Designing a minibinder against the turnip yellow mosaic virus capsid protein

Target capsid protein: MEIDKELAPQDRTVTVATVLPTVPGPSPFTIKQPFQSEVLFAGTKDAEASLTIANIDSVSTLTTFYRHASLESLWVTIHPTLQAPAFPTTVGVCWVPANSPVTPTQITKTYGGQIFCIGGAINTLSPLIVKCPLEMMNPRVKDSIQYLDSPKLLISITAQPTAPPASTCIITVSGTLSMHSPLITDTST

Starting binder, 89 residues: SKSFDYSLEELFKDLEKLYSMPEISEKLFKSEKERERFIRMAKRFIRENPEFLEEFREQFKEQGMSKKDGLFQFLVQVYFIVKEQMKQQ

A model of the two together, with the target as the first chain:
Amino acid sequence: MEIDKELAPQDRTVTVATVLPTVPGPSPFTIKQPFQSEVLFAGTKDAEASLTIANIDSVSTLTTFYRHASLESLWVTIHPTLQAPAFPTTVGVCWVPANSPVTPTQITKTYGGQIFCIGGAINTLSPLIVKCPLEMMNPRVKDSIQYLDSPKLLISITAQPTAPPASTCIITVSGTLSMHSPLITDTST
Amino acid sequence: SKSFDYSLEELFKDLEKLYSMPEISEKLFKSEKERERFIRMAKRFIRENPEFLEEFREQFKEQGMSKKDGLFQFLVQVYFIVKEQMKQQ
């Protein structure tokens, strides 16, 4: 067997690190699974993204096995790369419900929207973290009930006119899933 | 092979049953050939690493999991391990 050398969202979702079951939830028996997914490599050009968290690959794959799943925590991280000092990038992020009509062009008009300047001589050398206000949204990412207001992440990227040779930042989405009610309830022995 | 903890044959039957459910197989595999390859590699992994199941069994007991929930979680973990191995081939 050979070690996987590709960088993929599942490789970064701590799936291997969660070989051990997490602490059980209140009831029914609940598995708590941390995840982290790279959702955008940005900064070479202007870009926009609108990401329903229930549908990102890590979350969708992990929740396949359970009837019910909800988020206990959720945040976005903007990671500057070595390109960032020479190629400042403006990054906007906003957490909205999935049924919100807001687009990435409206981030500064939207409550909770934040704009960051990444790189340049003075600006950030550290990852920037924006927590999703899950108390104000439906945290359920899999249920028999409609997910119309589950979390969605809006991203806007304004790059330098002269494109850098590589991305100036990497954007990740991280959190913890609380899952229960396995799809198979009557496994033979 | 009568106890939940003992029979590789019953474990492999449960593995095949889980990953043959349309709700799971259609989402996780692009083709029947990929699913079949996954099943073969999963069985090999389990057979070649008997200590892995034993470690999970101890953890299931410590966490208060039923044997059925523990088995299910074990088979889920096998998916992520084996899929990682499949990417390397």

The target site includes a helical stretch carrying T61, L62, T64 and F65, followed by Y66. It also takes in loop residues P28 and F29, strand residue I31, and the C-terminal tail, which runs from nonpolar P182, L183 and I184 into polar residues ending at T189.

All structures and outcomes here reflect a prediction model's view of the interface, with nothing measured at the bench. Substitutions are always in the binder, and each variant is made from the running best and compared with it.

1. With D69N and V76I, both in helix 5, predicted affinity is probably lower. N69 rests against target F29, which the aspartate only grazed, and I76 reaches target Y66 as well as F65. However, the binder shifts and loses contacts elsewhere, including that of its F72 with target F65. Neither substitution can be blamed alone, and both are dropped.

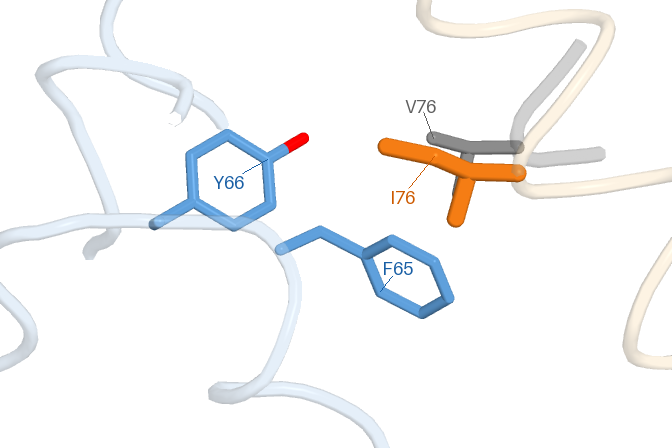
V76I beside target F65 and Y66, with the old side chain gray, the new one orange and target residues blue. Dashes in these pictures mark polar contacts in a single prediction; the text goes by what most predictions agree on, which may be fewer bonds.

2. F4Y in the N-terminal loop and Q77V in helix 5 leave predicted affinity about the same. Neither ring at position 4 steadily touches the target. V77 meets target P21, whereas the glutamine only brushed T18, V19 and Q33, but contacts elsewhere are both gained and lost. The starting design remains the running best.

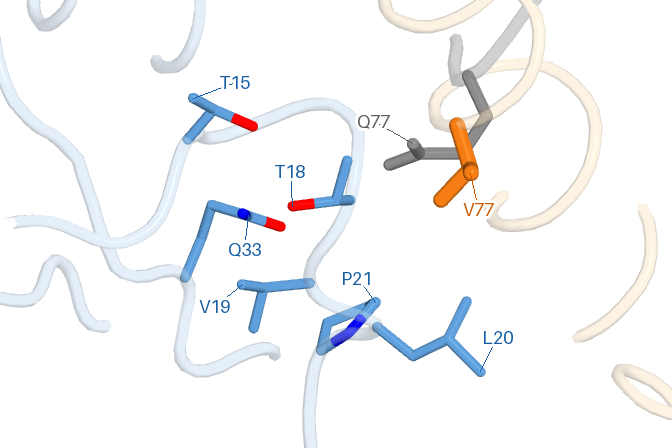
Q77V with target T15, T18, V19, L20, P21 and Q33.

3. K68D, in helix 5, probably lowers predicted affinity. The lysine only skims the target's tail. The aspartate gains a hydrogen bond to target S188 but brings a negative charge close to D186, and repulsion may outweigh that bond. K68 stays.

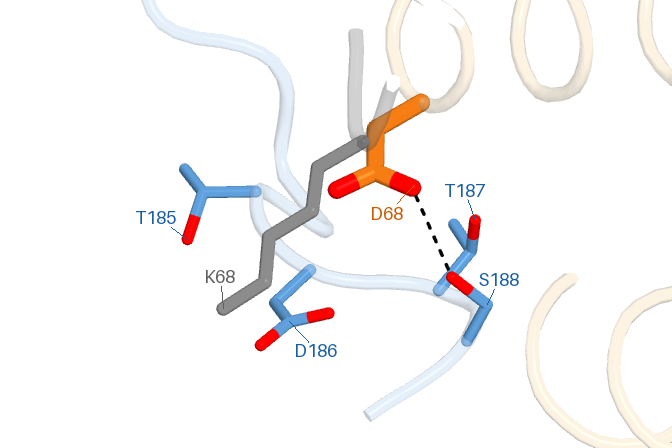
K68D near target T185, D186, T187 and S188.

4. Combining I24V in helix 2 with F80M in helix 5 gives essentially unchanged predicted affinity. The shorter valine keeps target T64 but no longer reaches F65 or L183, while methionine covers target T61 and L62 as phenylalanine did. New contacts, such as binder L18 with target F65, may offset the losses. Neither substitution is kept.

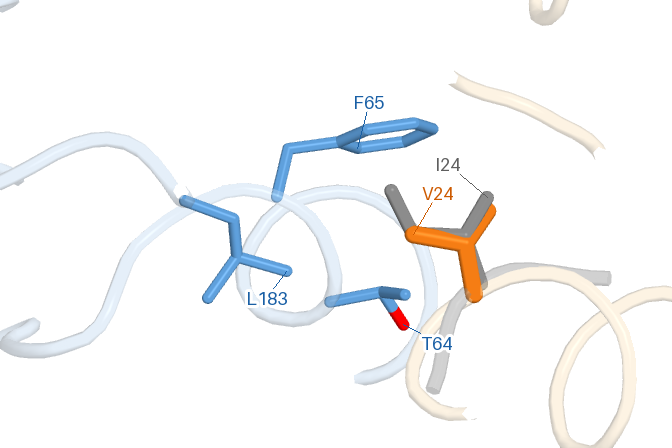
I24V with target T64, F65 and L183.

5. F72M, in helix 5, makes little difference to predicted affinity. The flexible methionine retains target F65, Y66 and P182 and adds L183 and I184. Meanwhile the binder moves and its Q73 loses a hydrogen bond to target Y66, so gains and losses may cancel. The running best is unchanged.

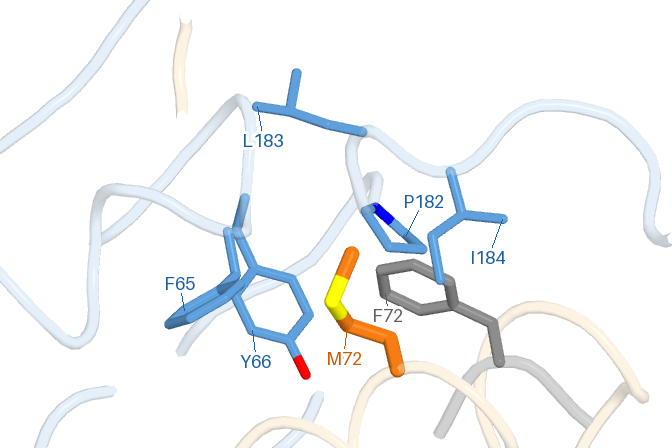
F72M among target F65, Y66, P182, L183 and I184.

6. For D14E in helix 1 together with F72T, predicted affinity is lower. D14 lay against target T187 and hydrogen-bonded to the side chain and backbone of S188; the longer glutamate merely grazes T189. The small T72 keeps target Y66 and P182 but loses F65. A looser fit against the tail is a plausible cause, although the two effects are not separated. The variant is discarded.

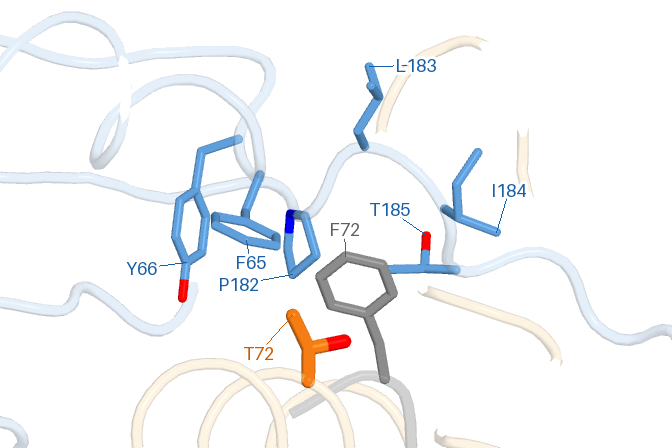
F72T with target F65, Y66 and P182 through T185.

7. Pairing F72T with F60Y, in helix 4, gives slightly higher predicted affinity. T72 again gives up target F65, and Y60 loses the phenylalanine's contact with target P21, so the local changes do not explain the gain. It may come from the binder settling differently, with its L18, M21 and L71 now meeting target F65, L183 and I184, respectively. Both substitutions enter the running best.

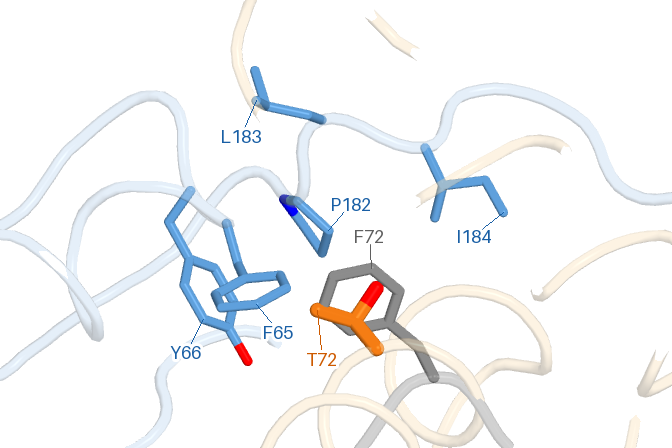
F72T beside target F65, Y66, P182, L183 and I184.

8. D14L and Y19F, both in helix 1, raise predicted affinity slightly. L14 gives up the hydrogen bonds to target S188 and lies against T187 and T189, whose methyl groups offer some nonpolar surface. Those bonds therefore appear dispensable. F19 touches target F65 just as the tyrosine did. The pair is carried forward, with the credit undivided.

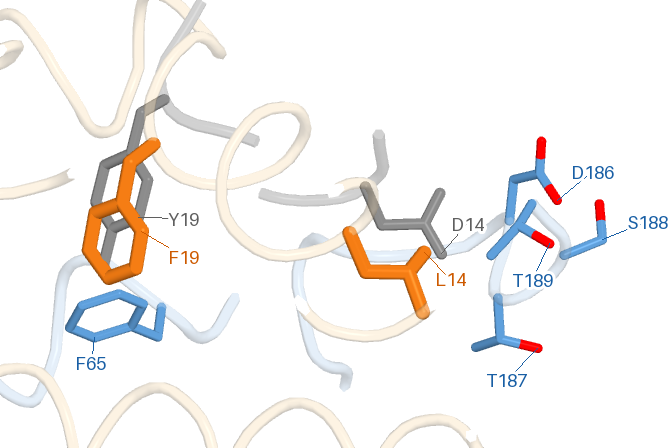
D14L and Y19F with target F65 and D186 through T189.

9. L28R, in helix 2, lowers predicted affinity. The leucine sits against target T61 and F65. Arginine hydrogen-bonds to T61 and T64 but leaves F65, and binder L18 loses that ring too. The new polar contacts seem a poor exchange for nonpolar cover of an aromatic side chain, and L28 is retained.

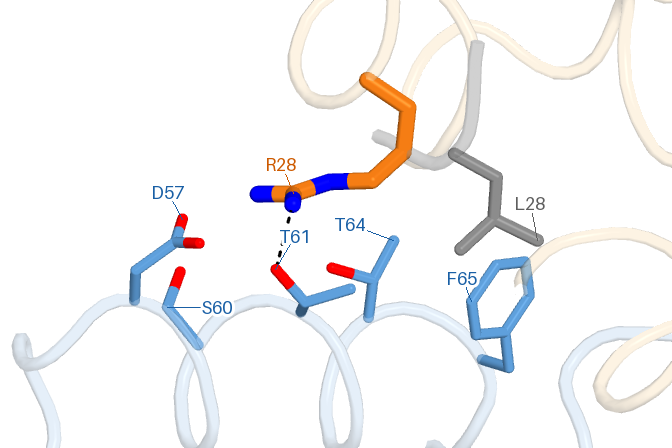
L28R with target D57, S60, T61, T64 and F65.

10. With D69N alone, predicted affinity is higher. The aspartate lay against target P182; asparagine instead hydrogen-bonds to the backbone of target P28 and F29 and nestles against F29 and I31. Its amide can donate hydrogen bonds, which a carboxylate cannot, and this likely suits the exposed backbone. Binder S66 also gains backbone bonding to target P28. This becomes the running best, and it suggests that the probable setback in variant 1 arose from V76I or from the different surrounding sequence.

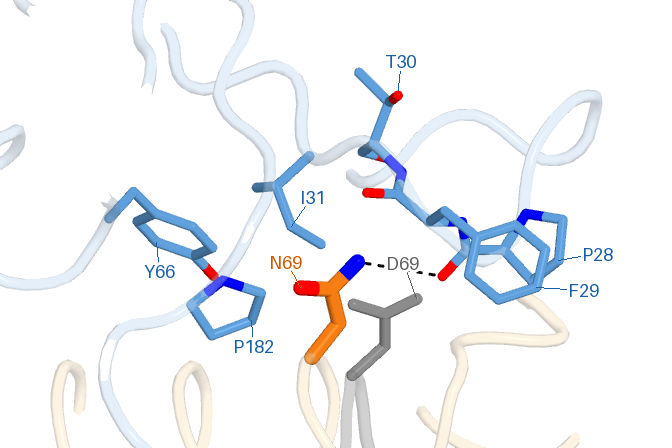
D69N with target P28, F29, T30, I31, Y66 and P182.

11. L14Q with the reversal N69D gives lower predicted affinity. Q14 trades packing against target T189 for a hydrogen bond to T187. D69 keeps target I31 but loses the bonds to the P28 and F29 backbone. This agrees with variant 10, although L14Q may contribute, and neither substitution is adopted.

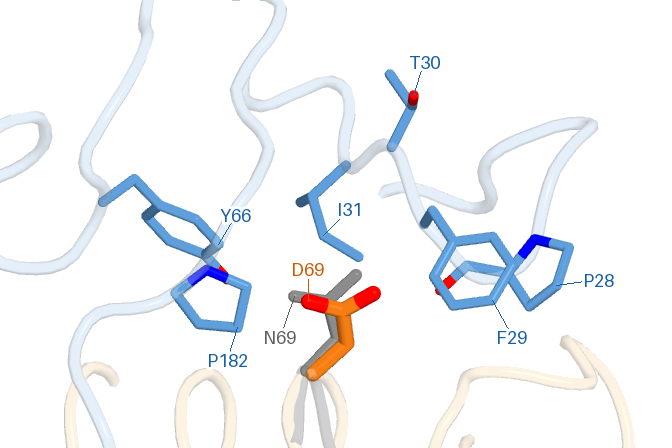
N69D beside target P28 through I31, Y66 and P182.

12. When Q73I and K83Y are made in helix 5, predicted affinity falls. Q73 touched target I31 and hydrogen-bonded to Y66. Isoleucine cannot form that side-chain bond and meets target V19 and P21 instead as the binder shifts. Position 83 has no lasting target contact before or after, making Q73I the likelier, though unproven, cause. Both are dropped.

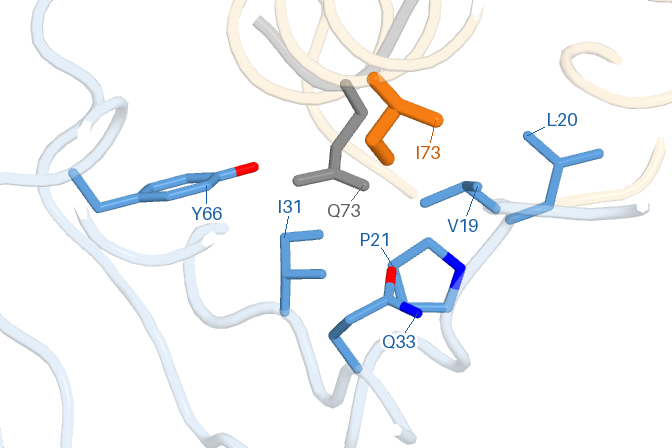
Q73I with target V19, L20, P21, I31, Q33 and Y66.

13. G64I, in the loop before helix 5, and T72M leave predicted affinity roughly level. I64 leans on target P28, which glycine hardly reached, and M72 adds target F65, L183 and I184. However, binder K17 loses its salt bridge to target D186, and binder Y6 lets go of target T187, perhaps cancelling the added packing. The running best stands.

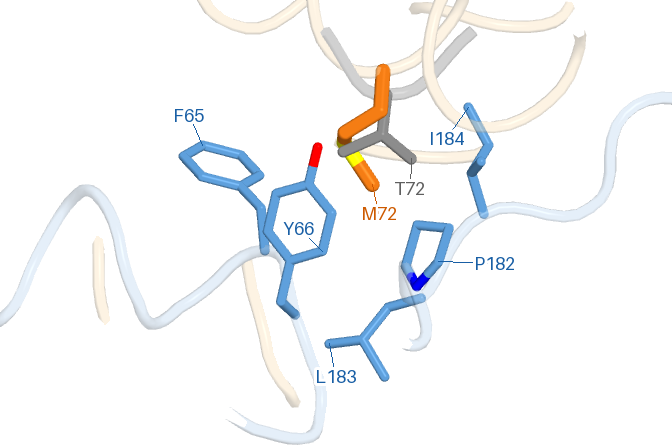
T72M among target F65, Y66, P182, L183 and I184.

14. After S66T, in the same loop, predicted affinity is about the same. Threonine preserves the backbone-to-backbone bond with target P28 and the packing against P28 and F29, but lacks serine's additional bond to the P28 backbone. That bond appears not to be essential, though S66 is kept.

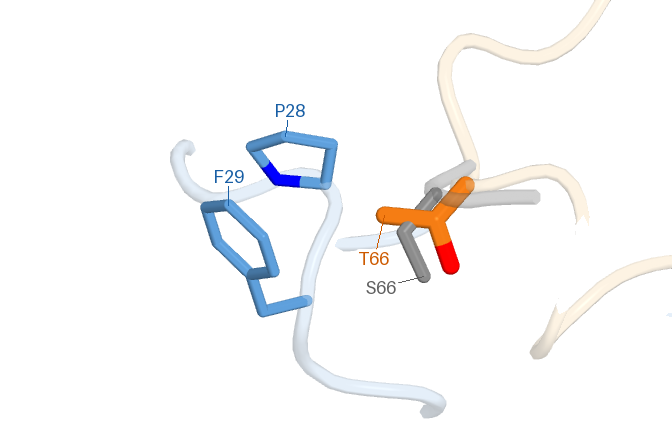
S66T beside target P28 and F29.

The overall best is variant 10, which carries D14L, Y19F, F60Y, D69N and F72T. Its predicted affinity is far higher than that of the starting design, and its interface is modelled with moderate confidence.

Final binder: SKSFDYSLEELFKLLEKLFSMPEISEKLFKSEKERERFIRMAKRFIRENPEFLEEFREQYKEQGMSKKNGLTQFLVQVYFIVKEQMKQQ

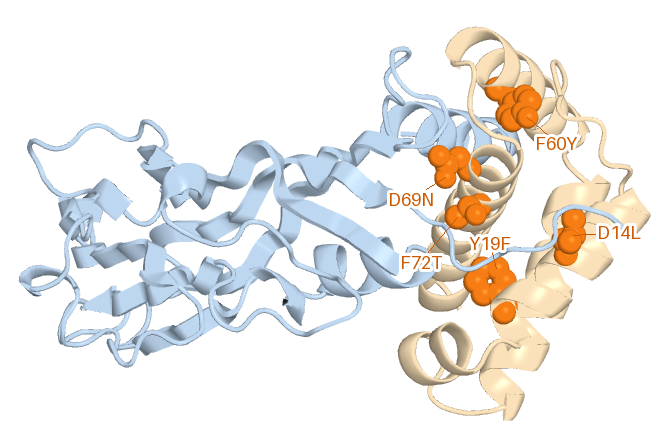
The final complex, with the target pale blue, the binder pale orange and side chains that differ from the start shown as orange spheres.

The predictions favor nonpolar cover around target F65, supplied by binder L18, F19, I24, L28 and V76, with Y79 and F80 against nearby target T61. They also favor well-placed amides: binder N69 for the backbone of target P28 and F29 and, less certainly, binder Q73 for target Y66. Along the target's tail, binder L14 and L71 provide packing, while binder K17 pairs with target D186. Binder position 72 accepts phenylalanine, methionine or threonine, and extra contacts there bring no clear gain. The choices to avoid are arginine at binder position 28, aspartate at 69 and probably at 68, and, on evidence from paired substitutions only, isoleucine at 73 and glutamate at 14.